# Editing a minibinder against fibroblast growth factor 1

The target is fibroblast growth factor 1 from Tenebrionidae.

Target sequence: MHGNAEWHGNQMQLYSETRYNLTIRGNGEVLGTQDSADSDSKLELTSAGDVSIVRIRGLESQLYLCFDPEGNLYGEADPDAEATVFEEHFQGSYTGFRSKAYPDWYVGIKKSGLAKNGKRTRWGQKAVKFLPRKRNFCS

Starting binder: MSEELREVIEAFDEVVEAFEEKGRKIDRSPFELFAEIAEVEPSAIEDLKNIVERLRAMLAAGILPPEPVEAEDD

In silico complex, binder last:
């Protein structure tokens, strides 16, 4: 058996309708990339309580997707930090991730590939809609 | 267009037709998005196959998928 099989049922890439994989860099930067082989876009969604309540962690960076109070997405090392918990919202085949700490804010990647400030998000925008890309692989 | 891509497009069209016979429109936008990507990034064919497999499983279980919804640009 091998340590190459890192992907499980809750491991995925999250592909925005704006055509980027959600990416959490080791330096804490959150952005979108178009390189599907980018290790920092390989994510794990874990339960943070109830059904559809999750934390989102970069598998390579080991950082959790988080909002700061100014609405910026960043990678947070402490999983218990206030704004690492998201509620999954489903509309059609797409999934949105609404901050529990800041309930008007959604995770989003702009058409530019930059993270969208949560204060400028709303459900219905292409930037906040993601398709899960599940792989059964070794990386 | 590759033969593998053509085959998955045909499989998708078949499952869409099956749902339409039951009166359910299928949200085609995820498939169309990955189909465009698959023309330059063949790894996206796996995403297309996953969409078809999920729809086939729903069809076999008698479950109707969600209807299409509109999206906004930013």
């Amino acid at each position: 058996m091998h340590g190459n099989a890192e992907w499980h049922g809750n491991q995925m890439q999250l592909y925005s309708e704006t055509r980027y994989n959600l990416t959490i860099r080791g330096n804490g930067e959150v952005l979108g990339t178009q390189d599907s082989a980018d290790s920092d876009s390989k994510l794990e969604l874990t339960s943070a309580g109830d059904v559809s309540i999750v934390r989102i962690r970069g598998l390579e960076s080991q950082l959790y997707l988080c909002f700061d109070p100014e609405g910026n997405l960043y990678g947070e090392a402490d999983p218990d930090a206030e704004a690492t918990v998201f509620e999954e919202h489903f509309q059609g085949s797409y999934t949105g991730f609404r901050s529990k700490a800041y309930p008007d804010w959604y995770v989003g990647i702009k058409k530019s590939g930059l993270a969208k400030n949560g204060k400028r998000t709303r459900w219905g925008q292409k930037a906040v809609k993601f398709l899960p890309r599940k792989r059964n692989f070794c990386s | 267009m590759s033969e593998e891509l053509r085959e998955v497009i045909e499989a998708f069209d078949e499952v869409v037709e099956a749902f339409e016979e039951k009166g359910r429109k299928i949200d085609r936008s995820p498939f169309e998005l990955f189909a465009e990507i698959a023309e330059v990034e063949p790894s996206a064919i796996e995403d297309l196959k996953n969409i078809v497999e999920r729809l086939r499983a729903m069809l076999a279980a008698g479950i109707l998928p969600p209807e299409p919804v509109e999206a906004e640009d930013d």

All structures and changes in binding described here come from computation, not experiment.

## Round 1: P30W/F34I/E41Q

The binder's P30 rests on the target's S93, Y94 and L131, and its F34 on Y15, L131 and R133. Its E41 hydrogen-bonds to target S36 and forms a salt bridge with R133. The variant comes out far behind the starting design in the prediction, with no reliable bound pose. Tryptophan may crowd the site, or the lost ring or charge may matter, but the three effects cannot be separated.

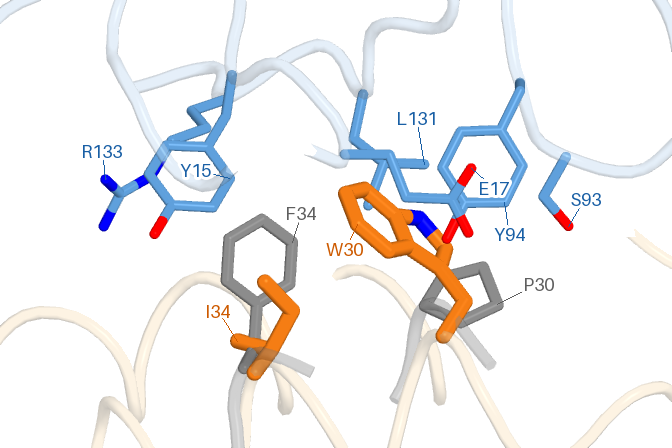
P30W/F34I laid onto the earlier pose near target Y15, Y94, L131 and R133, with old side chains gray, new ones orange and target residues blue. In every panel, a dashed line is a polar contact in that particular model; a bond that most other predictions lack is treated as absent in the text.

## Round 2: E36Q

E36, on the binder's second helix, forms a salt bridge with the target's R19. The prediction puts this edit behind. Glutamine is similar in size but neutral, and it only grazes R19, so the charge pair probably helps hold this pose.

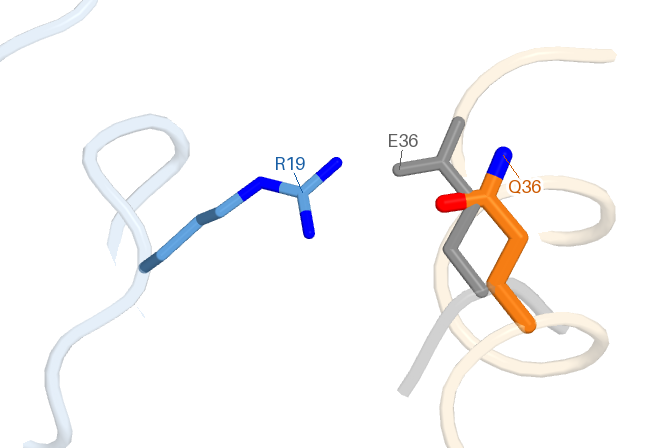
E36Q beside the target's R19.

## Round 3: V69I

V69, in the binder's tail, lies against the target's Q91. The prediction comes out about level, and valine stays. Isoleucine keeps the same contact, and its extra carbon apparently finds nothing useful to cover.

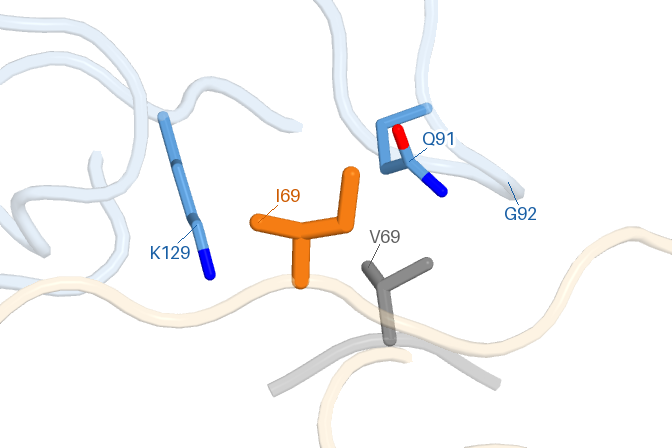
V69I with target Q91, G92 and K129.

## Round 4: E46D/D47S/E72K

On the binder's third helix, E46 brushes target K134, R135 and N136, while D47 forms salt bridges with R133 and R135. In the tail, E72 pairs with the target's R122 and makes backbone hydrogen bonds with G124 and K126. Together the edits fall far behind in the prediction. No dependable pose emerges, plausibly because one acid is removed and another reversed opposite a basic surface.

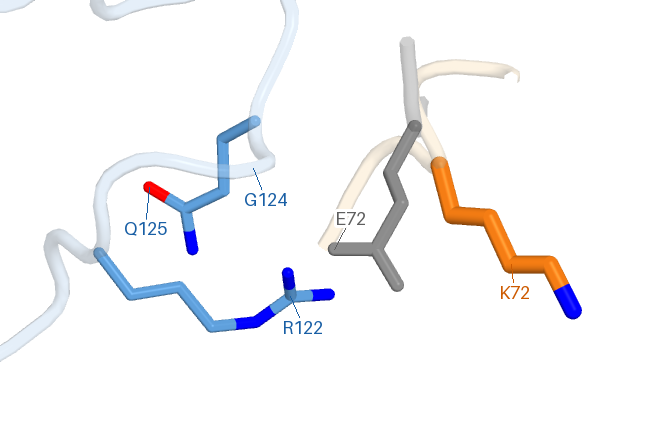
E72K near target R122, G124 and Q125.

## Round 5: E36D/E67I

The binder's E36 pairs with target R19, while E67 has no lasting contact. This pair also lands far behind in the prediction, and its placement is uncertain. Aspartate may be too short to reach R19, though losing the tail's charge at 67 could contribute.

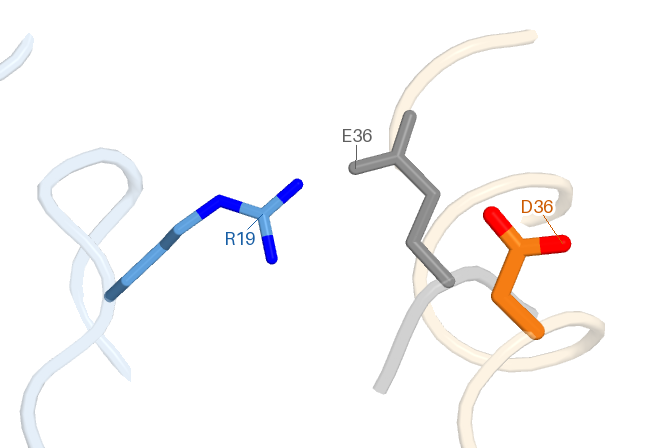
E36D beside the target's R19.

## Round 6: P66E

The binder's P66 sits against G92 in a target loop. With glutamate there, the design comes out far behind in the prediction and has no convincing pose. Proline restricts the backbone, so it may position the tail in a way that a flexible, charged residue cannot.

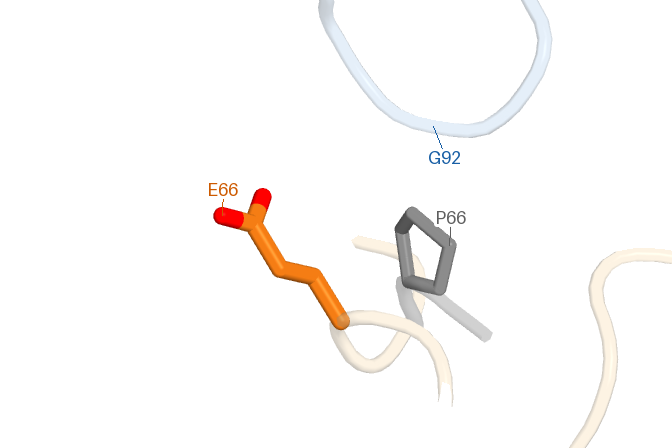
P66E laid onto the earlier pose beside target G92.

## Round 7: E46S

The binder's E46 makes only glancing contact with target K134, R135 and N136. In the prediction, serine leaves the design far behind, without a settled pose. Such light contacts do not explain the loss, although longer-range attraction to this basic stretch may play a part.

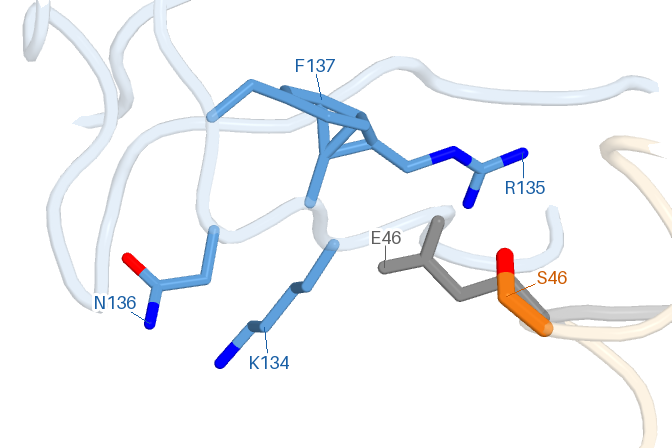
E46S laid onto the earlier pose near target K134, R135, N136 and F137.

## Round 8: A44W

A44, on the binder's third helix, only just reaches the target's R133. Tryptophan comes out far ahead in the prediction, and this variant becomes the best design so far. W44 lies against target Y15, L131 and R133, where its broad ring probably covers nonpolar surface that alanine cannot reach.

The pose also shifts. The binder's F12 now meets target S93, and D27 gains a backbone hydrogen bond to S93 and a salt bridge with K129. Binder S29 loses its bond to Y94, P30 leaves L131, and F34 leaves R133.

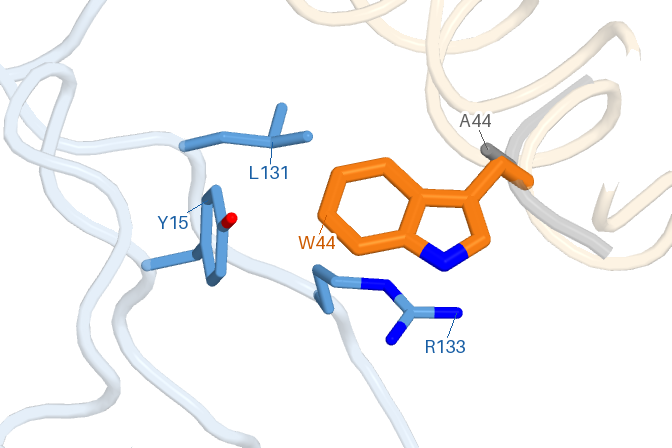
A44W with target Y15, L131 and R133, the old binder laid onto the new pose.

## Round 9: R54V/E72W

In the shifted pose, the binder's R54 rests on target F90, and E72 skims R122 and Q125. The variant comes out behind the best design so far in the prediction. V54 still touches F90, while W72 lies on R122 and Q125 and makes backbone bonds with G124 and K126. However, binder F12 loses S93 and L55 loses F90, which may outweigh the gains in the tail.

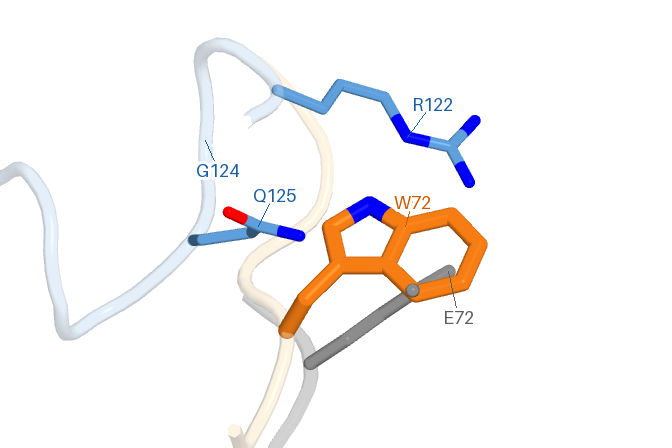
E72W near target R122, G124 and Q125.

## Round 10: E32R/V40I

Neither E32 nor V40, both on the binder's second helix, touches the target consistently. The prediction places the pair ahead, and both edits are carried forward. The new residues make no regular contact either, though binder D73 gains a hydrogen bond to the backbone of target A127. Any effect is probably indirect, and the contacts do not show which edit helps.

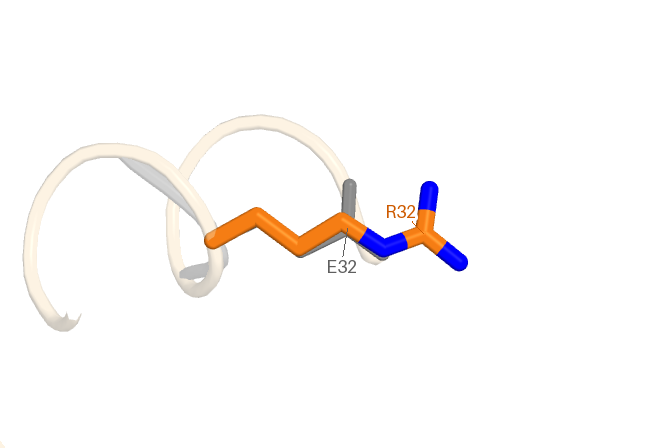
E32R, with no target residue close enough to be drawn.

## Round 11: L33Y/L55Q/D73E

The binder's L33 lies on target E17 and R19, and L55 on F90 and G92. Its D73 rests on Q125 and K126 and hydrogen-bonds to the backbone of K126 and A127. These edits come out far behind in the prediction, with no trustworthy pose. A bulkier residue at 33, a polar one at 55 or a longer acid at 73 could each spoil the fit.

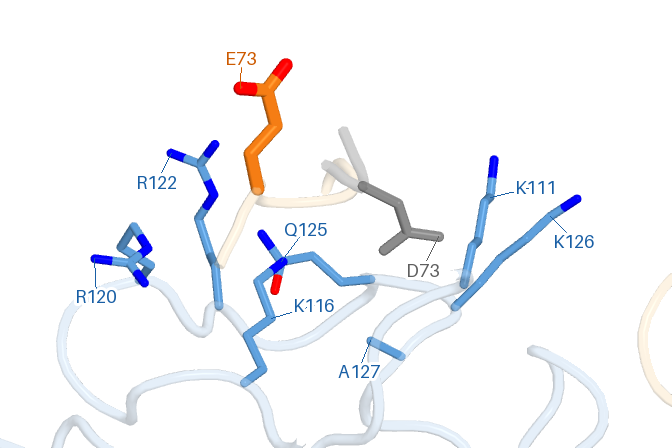
D73E laid onto the earlier pose near target R122, Q125, K126 and A127.

## Round 12: I26L/F34A/D47G

The binder's I26 touches target G92, F34 covers Y15 and L131, and D47 pairs with R133 and R135. The result is far behind in the prediction, and the binder finds no clear placement. Glycine at 47 removes both salt bridges and may loosen the helix, making it a plausible but unproven cause.

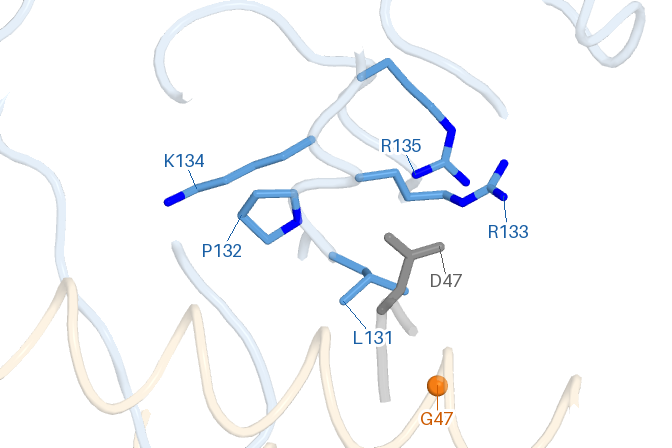
D47G laid onto the earlier pose near target R133, K134 and R135.

## Round 13: P30M/F34A/E36K

The binder's P30 contacts target E17 and Y94, F34 covers Y15 and L131, and E36 now only grazes R19. This combination comes out ahead in the prediction and becomes the best design so far.

M30 reaches target E17, S93, Y94, K129, F130 and L131, and makes a backbone hydrogen bond to S93. Binder D27 and F31 also gain backbone bonds to S93, and E72 gains one to R122. A34 hardly touches L131, and K36 puts a like charge near R19.

Flexible methionine may use space freed at 34, though no edit is tested alone. Round 2 suggests that E36 matters in the starting pose, but here its salt bridge is already gone. F34A's presence also suggests that it does not by itself explain round 12.

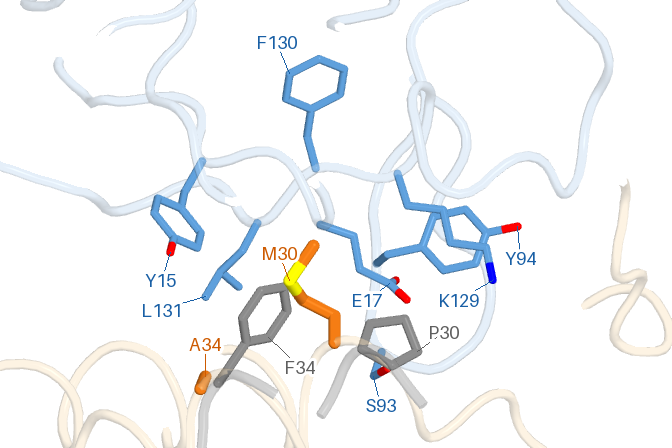
P30M/F34A among target Y15, E17, S93, Y94, K129, F130 and L131.

## Round 14: D73W

The binder's D73 sits on target Q125 and K126 and bonds to the backbone of K126 and A127. Tryptophan comes out behind in the prediction and holds no stable contact. Binder M30 gains S16 but loses K129 and F130, and A71 leaves G124. A small carboxylate able to accept backbone hydrogen bonds seems to anchor the tail better than a large ring.

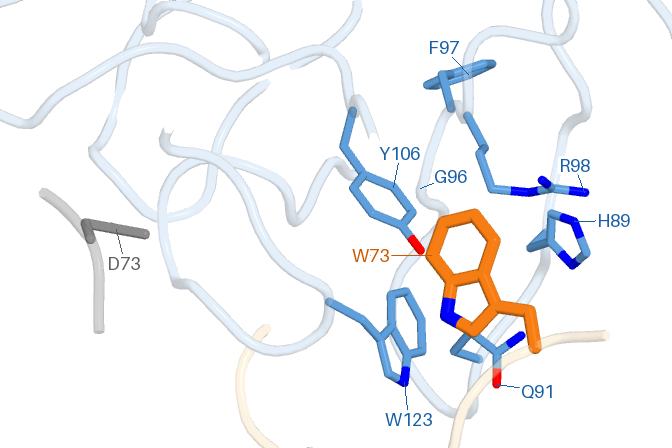
D73W near target H89, F97, Y106 and W123, the old binder laid onto the new pose.

## Round 15: D27V/S29L/D73N

The binder's D27 bonds to target S93, touches Y94 and pairs with K129. Its S29 hydrogen-bonds to E17 and S93, and D73 holds the Q125–A127 stretch. The prediction leaves this variant far behind. V27 keeps Y94 and one bond to S93 but loses the salt bridge, L29 merely brushes its partners, and N73 lets go. Binder F12 and A71 lose contacts too. The combined loss of polar anchors is the likely cause.

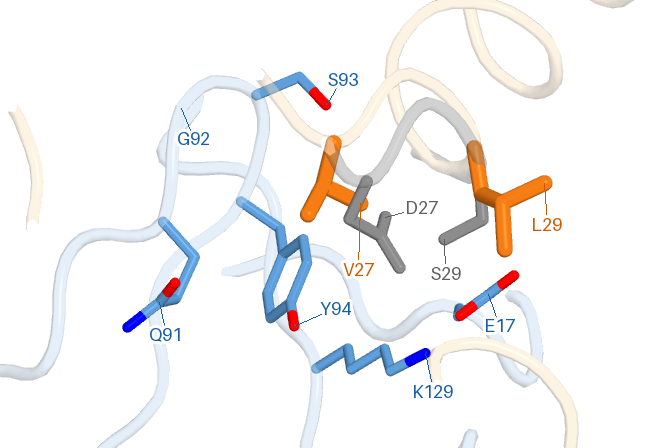
D27V/S29L near target E17, S93, Y94 and K129.

## Round 16: F31R/E53D/L55I

The binder's F31 makes a backbone hydrogen bond to target S93, E53 has no regular partner, and L55 lies on F90 and G92. The set finishes far behind in the prediction. R31 scarcely reaches S93, D53 remains out of contact, and I55 keeps only G92. Binder I51 also loses S93, and E72 and D73 lose contacts with Q125. Arginine or the differently branched isoleucine may disturb the helix packing.

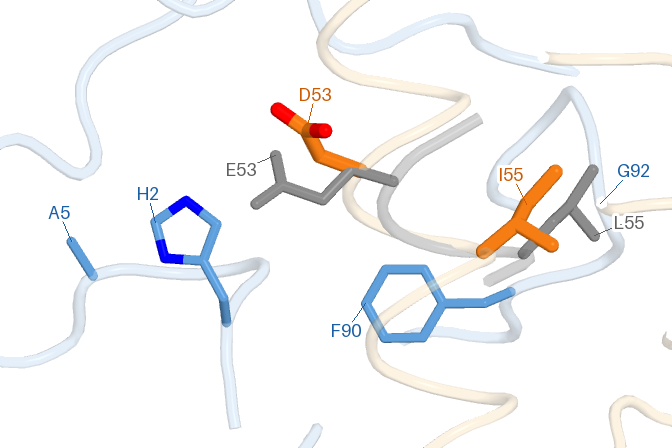
L55I/E53D near target H2, A5, F90 and G92.

## The resulting design

The best design overall is that of round 13, carrying P30M/E32R/F34A/E36K/V40I/A44W. It comes out far ahead of the start in the prediction, with a confidently modelled interface.

Final binder: MSEELREVIEAFDEVVEAFEEKGRKIDRSMFRLAAKIAEIEPSWIEDLKNIVERLRAMLAAGILPPEPVEAEDD

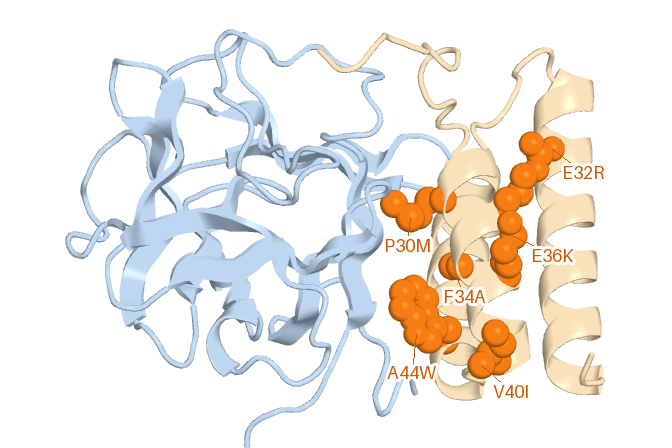
The whole final complex, with the target pale blue, the binder pale orange and side chains that differ from the start as orange spheres.

## What this target wants

The predictions favor nonpolar cover over the target's Y15, L131 and R133. Tryptophan at binder position 44 is the clearest gain, and methionine at 30 spans the neighboring surface around Y94. On the target's F90–S93 stretch, the favored design places L55 and M58 against F90, and D27, S29, M30 and F31 in hydrogen bonds with S93.

Around this patch, the predictions favor acids facing basic target residues: D47 at R133 and R135, D27 and E70 at K129, and a tail with D73 bonded to the K126–A127 backbone. Only D73 among these is tested singly.

They argue against serine at binder position 46 and glutamate at 66, both tested in the starting pose, and against tryptophan at 73. Stripping several polar anchors at once also fares badly. As position 36 suggests, a contact's value should be reassessed whenever the modelled pose moves.